The target was a putative bacterial endonuclease, or possibly one domain of it. The site spanned helices, a strand and a loop, where aliphatic and aromatic side chains lay among lysines and acidic residues.

Target sequence: MRNWYIYLLRCKDNSLYTGITTDVERRFKEHKEGKGAKYTKAKGVINIEKIFSVENKSTALKLEYKIKKLTKKYKEILIKYDKSIVDFFS

Starting antibody Fv: VH: QVQLVQSGAEVKKPGASVKVSCKASGYGASLHYINWVRQAPRQGLEWMGMIFPLSSGTRYAQKFKDRVTMTRDTSTSTVYMELSSLRSEDTAVYYCARNKQYNPASPPGYWGQGTLVTVSS VL: DIVMTQTPLSLSVTPGQPASISCRSSESLLLLFDYSLLYWYLHKPGQPPQLLIYLTSNRASGVPDRFSGSGSGTDFTLKISRVEAEDVGVYYCMQSFKDPHTFGGGTKVEIK

The predicted pose of the binder on its target:
């Protein structure tokens, strides 16, 4: 069994980057070293603001897509949301 | 089973520093924020700040910002809270507390046993 | 800072009788609709604080159903429908909407 995670990173320009992974620690290190994504390499990474665990990759991909479509305001709400990520979008 | 174990009680003089440790039991995921909360005698609970162990990223209450440092040791699953320039009003029980969920707004749900720090001349 | 004001400061309650504790925040804690970042803790002597209620009205695991939370925005209430001896301690509301996270001043509940 392998958990999938959705994570939101705070960038130096105060933006939020969304990604998925099976290993948050490894992926965060990659982002910090400029080896993660073009966006986070260009912007710089401060910290992780939110992590959600989900059961499989398909769910992670679907939710990642939905999160990326959110406005900044709703991403800021999402990082404070202390219930199921599925409930957030219902 | 989540368990947080803190270092033992300390007696300090005014002007000194104290460093309290908090170790999560078991091989720990570093994915949950750890808060530090204190309670002075006959007082309420006071949030001092939090650390995200994975990144060592911190947030400090403004009241403590110039005197508190929170750190982690990646090899031992241990976080530390150091409070400098101690005064008698810093006498308190200091708690570490892990959030129940992965975000900073999640409530602390798992608490260490507390560490009494006494500041007296 | 968001100031959390609790009333009363103390309650002395006959076993089996209800208790009600009020918490008012100086700023709205509302994140969405009825989703406020307000929590309740019980601090018993010799123990760490215990989470009772999260997100205004949700009981934490293992918390008896005689505990209920309500409110929204700035005004919140914790109710104990029938106070038992094990409920003695100091109750705190707490907000995580804004840094610093802040607690109310506490309400001491005693059995008379």
């Amino acid at each position: 069994m392998r958990n999938w995670y959705i994570y939101l990173l705070r960038c130096k320009d105060n933006s939020l980057y969304t990604g998925i992974t099976t290993d948050v620690e490894r992926r965060f290190k990659e982002h910090k070293e400029g080896k993660g994504a073009k966006y986070t390499k260009a912007k710089g990474v401060i910290n992780i603001e939110k992590i959600f665990s989900v059961e499989n990759k398909s769910t992670a991909l679907k939710l990642e897509y939905k999160i990326k479509k959110l406005t900044k305001k709703y991403k800021e709400i999402l990082i404070k949301y202390d219930k199921s990520i599925v409930d957030f979008f219902s | 089973q989540v368990q947080l174990v803190q270092s033992g009680a300390e007696v300090k003089k005014p002007g000194a520093s104290v460093k309290v440790s908090c170790k999560a039991s078991g091989y720990g995921a570093s994915l949950h924020y750890i808060n530090w909360v204190r309670q002075a005698p006959r007082q309420g609970l006071e949030w001092m700040g939090m650390i995200f162990p994975l990144s060592s990223g911190t947030r400090y209450a403004q009241k403590f910002k110039d005197r508190v440092t929170m750190t982690r040791d990646t090899s031992t699953s241990t976080v530390y809270m150091e409070l400098s320039s101690l005064r008698s009003e810093d006498t308190a029980v200091y708690y570490c507390a892990r959030n129940k969920q992965y975000n900073p707004a999640s409530p602390p749900g798992y608490w260490g046993q507390g560490t009494l720090v006494t500041v007296s001349s | 800072d968001i100031v959390m004001t609790q009333t009363p400061l103390s309650l002395s309650v006959t076993p089996g009788q209800p208790a009600s504790i009020s918490c008012r925040s100086s700023e709205s804690l509302l994140l969405l609709f009825d989703y406020s970042l307000l929590y309740w803790y019980l601090h018993k002597p010799g123990q760490p604080p215990q989470l009772l209620i999260y997100l205004t009205s949700n009981r934490a695991s293992g918390v008896p159903d005689r505990f209920s939370g309500s409110g929204s925005g700035t005004d919140f209430t914790l109710k104990i429908s029938r106070v038992e001896a094990e409920d003695v301690g100091v109750y705190y509301c707490m907000q995580s909407f804004k840094d610093p996270h802040t607690f109310g001043g506490g309400t001491k509940v005693e059995i008379k």

Residues are numbered sequentially along each chain, not by an antibody convention. All structures and binding effects described here were predicted by computation, and none was measured.

In the starting model, the heavy-chain loops met target Val24, Glu25 and Phe28 and the strand from Asn47 to Ile51, with CDR-H3 also reaching Lys80 and Asp82. The light-chain loops covered target Ile77 and the stretch from Lys80 to Lys83. Each trial was compared with the current lead, the best design up to that point.

## Trial 1: heavy-chain Ser55

Heavy-chain Ser55Trp left the ranking about the same and was not kept. Serine had touched target Phe28 and hydrogen-bonded to Asn47. Tryptophan retained Phe28 and reached target Lys32, but the hydrogen bond disappeared, as did two packing contacts elsewhere. The gains and losses may have cancelled.

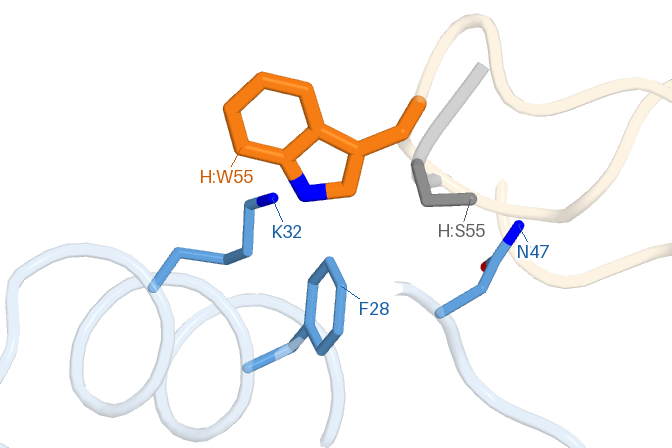
Heavy-chain Ser55Trp, with the old side chain gray, the new one orange, and target Phe28, Lys32 and Asn47 blue. Only one of the repeated predictions is pictured each time, with dashes for its possible hydrogen bonds; the text goes by what most predictions agree on, which may be fewer bonds.

## Trial 2: heavy-chain Asn103

Heavy-chain Asn103Leu improved the modelled interface and became the current lead. Asparagine had rested against target Lys50 alone, whereas leucine also met Lys80 and Asp82. Lysine has a long hydrocarbon stem, which probably suited a nonpolar neighbour. New hydrogen bonds also joined heavy-chain Ser30 to target Glu25, heavy-chain Tyr33 to target Asn47, and the backbones of heavy-chain Tyr102 and target Ile51.

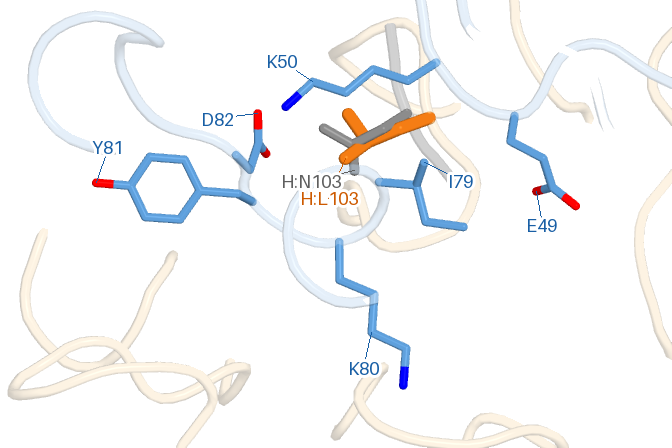
Heavy-chain Asn103Leu among target Lys50, Lys80 and Asp82.

## Trial 3: heavy-chain Leu103

Heavy-chain Leu103Asp ranked far lower, so leucine stayed. The complex could not be modelled reliably, leaving no new contacts to interpret. Leucine had lain against target Asp82 as well as two lysines, so charge repulsion and lost packing were plausible causes.

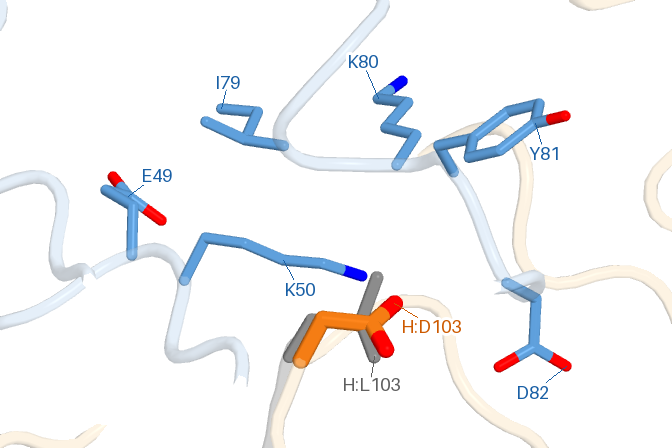
Heavy-chain Leu103Asp with target Lys50, Lys80 and Asp82.

## Trial 4: heavy-chain Gly28

Predicted affinity was essentially unchanged by heavy-chain Gly28Arg, which was set aside. Glycine had made no consistent target contact, and arginine only grazed target Tyr5. The position seemed too peripheral for even this long side chain to matter.

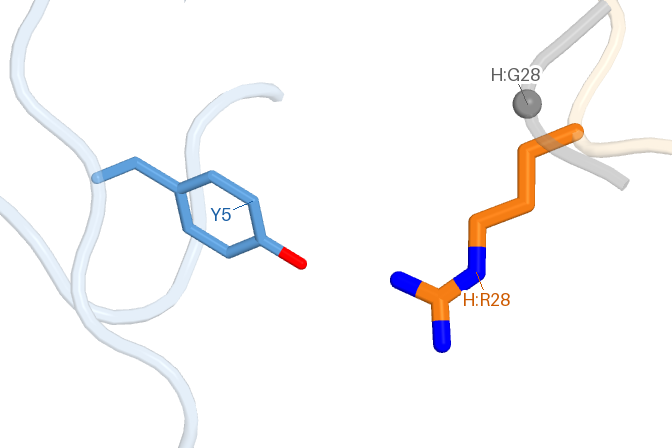
Heavy-chain Gly28Arg near target Tyr5.

## Trial 5: light-chain Leu32 and Phe97

Light-chain Leu32Ile and Phe97Leu together gave a better predicted binder, and both were carried forward. Isoleucine preserved the contacts with target Ile77 and Tyr81 while trading Phe88 for Tyr74. Position 97 hydrogen-bonded to target Lys80 through its backbone before and after, and light-chain Leu37 lost touch with that lysine. A closer nonpolar fit was possible, but neither swap was tested alone, so neither could be credited.

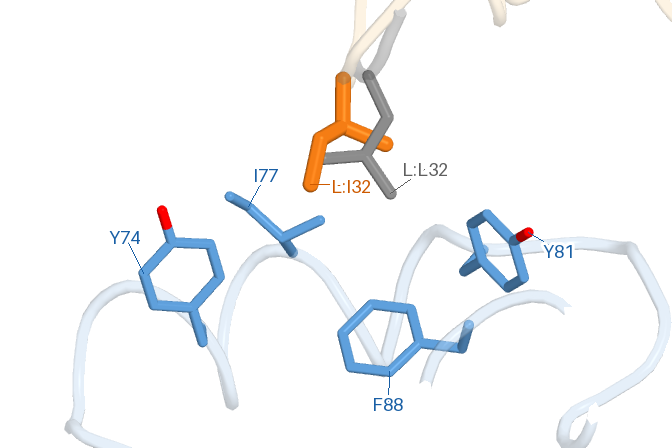
Light-chain Leu32Ile with target Tyr74, Ile77, Tyr81 and Phe88.

## Trial 6: heavy-chain Gln101

Heavy-chain Gln101Asn raised predicted affinity and joined the current lead. Glutamine had simply lain against target Asp82, while asparagine kept that contact and added a hydrogen bond. Shortening the side chain by one methylene apparently placed the amide better for the acidic partner.

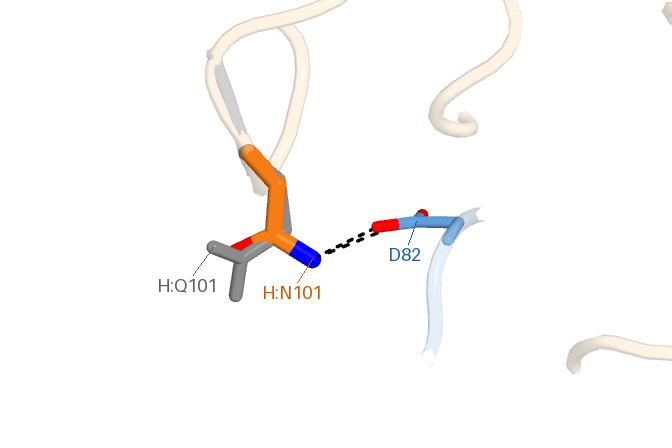
Heavy-chain Gln101Asn beside target Asp82.

## Trial 7: heavy-chain Ala105

Heavy-chain Ala105Asp was expected to hurt binding greatly and was dropped. Alanine's packing against target Lys80 gave way to a salt bridge, and light-chain Leu55 gained contact with target Asp82, so the contacts did not explain the loss. Stripping water from the carboxylate may have cost more than the ion pair returned.

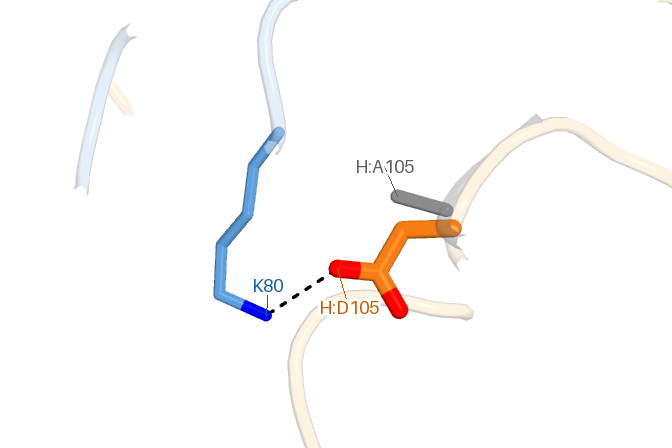
Heavy-chain Ala105Asp beside target Lys80.

## Trial 8: light-chain Leu31

Light-chain Leu31Trp made a much poorer predicted binder, and the current lead stood. Leucine had nestled among target Ile77, Lys80 and Tyr81, but no dependable arrangement emerged for the variant. The indole may have been too bulky for that space, although no contacts were available to confirm this.

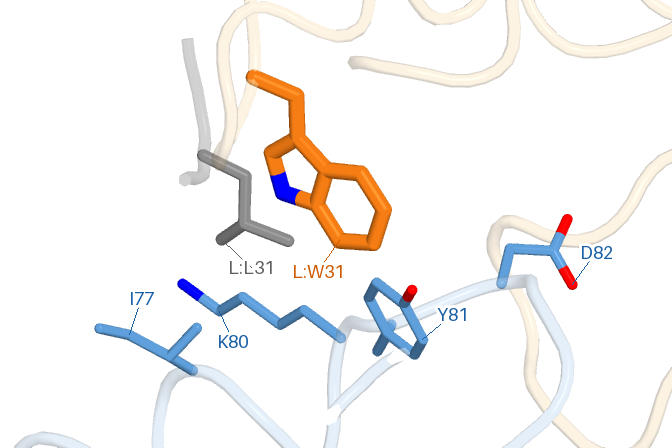
Light-chain Leu31Trp with target Ile77, Lys80 and Tyr81.

## Trial 9: light-chain Tyr35

With light-chain Tyr35Lys, the modelled interface deteriorated sharply, and tyrosine was retained. Its ring had lain against target Tyr81 and Lys83. The replacement gave up this packing and brought a positive charge close to Lys83, probably causing repulsion. Despite a new hydrogen bond from light-chain Asn58 to target Lys83, light-chain Leu97 lost its bond to target Lys80, and heavy-chain Leu103 parted from target Asp82.

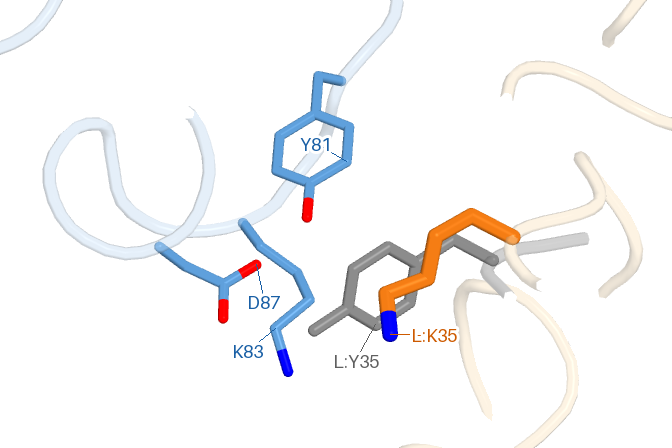
Light-chain Tyr35Lys near target Tyr81, Lys83 and Asp87.

## Trial 10: heavy-chain Tyr102

Heavy-chain Tyr102Thr lowered predicted affinity substantially and was rejected. Both residues touched target Ile51, and threonine still hydrogen-bonded to its backbone, but the backbone-to-backbone pairing was gone. Heavy-chain Leu31 and Leu103 also lost contact with target Val24 and Lys50, respectively. Tyrosine may have helped hold the loop in register with the target strand.

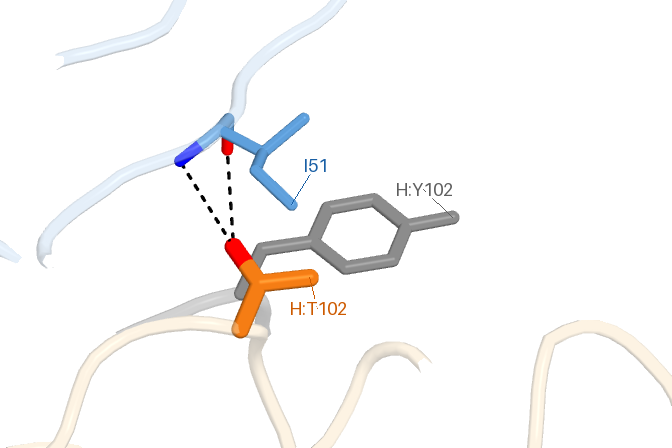
Heavy-chain Tyr102Thr beside target Ile51.

## Trial 11: heavy-chain Leu103

The reversion heavy-chain Leu103Asn ranked lower and was not adopted. Asparagine stayed against target Lys50 and hydrogen-bonded to Asp82, but lacked leucine's packing with Lys80 and Asp82. Heavy-chain Phe52 also separated from target Asn47. Filling this space appeared to be worth more than the added hydrogen bond.

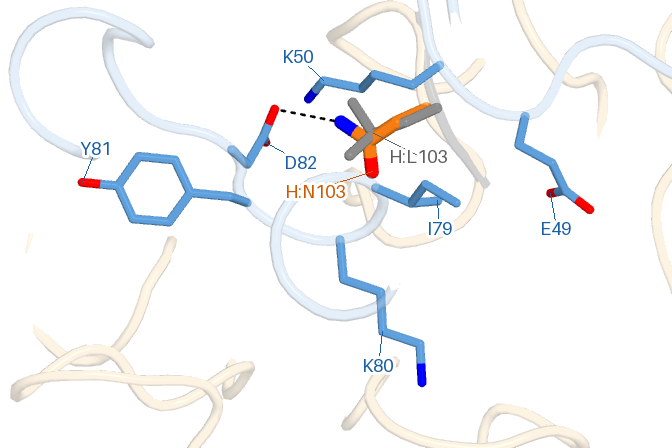
Heavy-chain Leu103Asn among target Lys50, Lys80 and Asp82.

## Trial 12: heavy-chain Leu103 and Pro107

Combining heavy-chain Leu103Thr and Pro107Gln produced a far poorer predicted binder, and neither was kept. Threonine hydrogen-bonded to the backbone of target Ile79 but, of leucine's partners, retained only Lys50. Position 107 merely brushed target Asp82 in either form. The backbone bond between heavy-chain Tyr102 and target Ile51 was lost. Reduced packing, a looser loop without proline, or both could have been responsible.

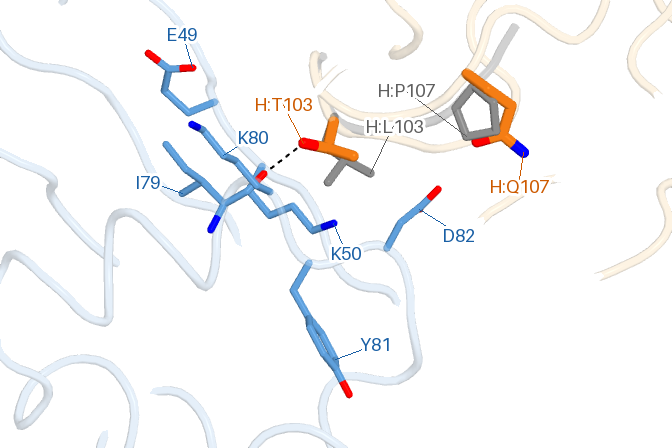
Heavy-chain Leu103Thr and Pro107Gln with target Lys50, Ile79, Lys80 and Asp82.

## Trial 13: light-chain Leu97

After light-chain Leu97Glu, predicted affinity was much lower, so leucine remained. The backbone hydrogen bond to target Lys80 persisted, but glutamate formed no salt bridge with it. Other light-chain contacts appeared, including a salt bridge from Asp34 to target Lys83, while heavy-chain Phe52, Leu54 and Ala105 lost target Asn47, Phe28 and Lys80, respectively. The unpaired charge may have shifted how the whole Fv sat.

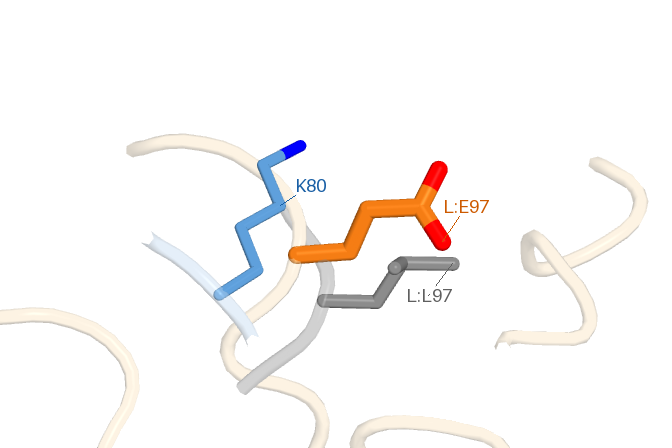
Light-chain Leu97Glu near target Lys80.

## Trial 14: heavy-chain Phe52

Heavy-chain Phe52His was expected to help binding and entered the current lead. Phenylalanine had touched target Asn47 and Ile48. Histidine touched only Ile48, which heavy-chain Leu54 now reached as well. The smaller, more polar ring may have let its neighbour settle closer, though the contacts offered only a partial explanation.

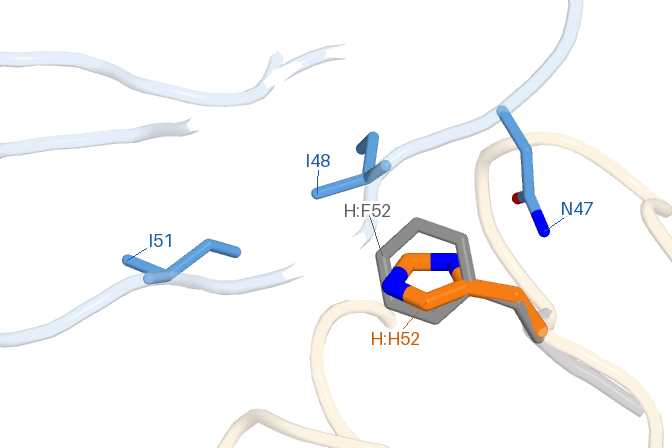
Heavy-chain Phe52His with target Asn47, Ile48 and Ile51.

## Trial 15: heavy-chain Leu103

Heavy-chain Leu103Asn, repeated with heavy-chain His52 in place, again ranked lower and was discarded. Packing against target Lys80 and Asp82 was once more exchanged for a hydrogen bond to Asp82. A new contact between heavy-chain Pro104 and target Ile79 evidently did not compensate.

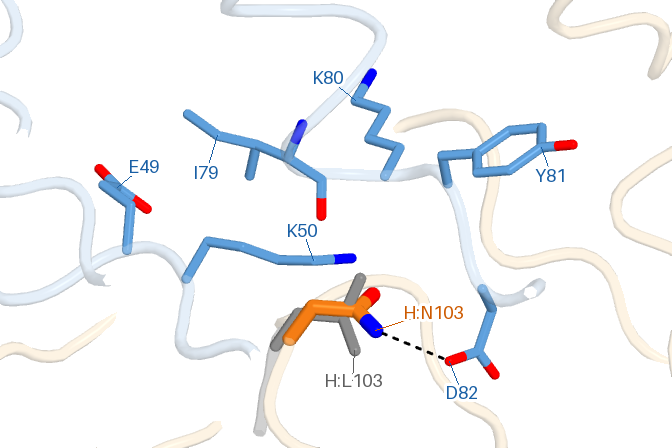
Heavy-chain Leu103Asn with target Lys50, Ile79, Lys80 and Asp82.

## The resulting design

The best design came from trial 14 and ranked far above the start. It carried heavy-chain Phe52His, Gln101Asn and Asn103Leu with light-chain Leu32Ile and Phe97Leu, and its interface was predicted with confidence.

Final sequence: VH: QVQLVQSGAEVKKPGASVKVSCKASGYGASLHYINWVRQAPRQGLEWMGMIHPLSSGTRYAQKFKDRVTMTRDTSTSTVYMELSSLRSEDTAVYYCARNKNYLPASPPGYWGQGTLVTVSS VL: DIVMTQTPLSLSVTPGQPASISCRSSESLLLIFDYSLLYWYLHKPGQPPQLLIYLTSNRASGVPDRFSGSGSGTDFTLKISRVEAEDVGVYYCMQSLKDPHTFGGGTKVEIK

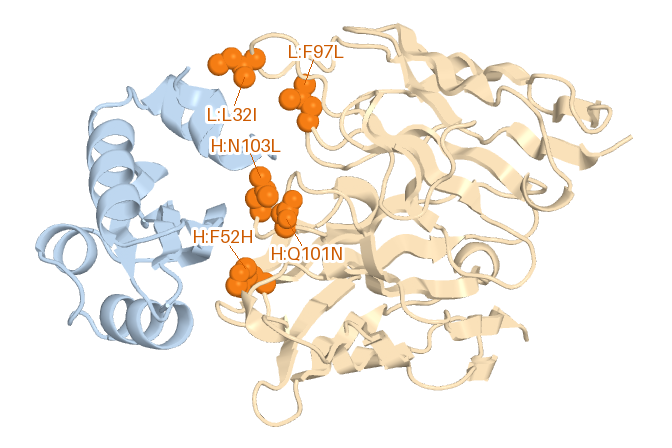
The final complex, with the target pale blue, the binder pale orange and the side chains that differ from the start as orange spheres.

In the heavy chain, the predictions favored leucine at 103, against target Lys50, Lys80 and Asp82, and a short amide at 101 to hydrogen-bond with Asp82. Along the target strand, they preferred tyrosine to threonine at heavy-chain 102, its backbone paired with target Ile51, and histidine to phenylalanine at heavy-chain 52, beside target Ile48.

In the light chain, they favored medium-sized aliphatic residues at 31 and 32 against target Ile77 and Tyr81, an aromatic ring at 35 against Tyr81 and Lys83, and a nonpolar residue at 97, whose backbone bonded to Lys80.

The predictions argued against acids at heavy-chain 103 and 105 and light-chain 97, despite the nearby target lysines, and against lysine at light-chain 35 or tryptophan at light-chain 31. Larger residues at heavy-chain 28 and 55 brought no clear gain. Overall, the modelled site rewarded well-fitted packing against its lysines over added complementary charge.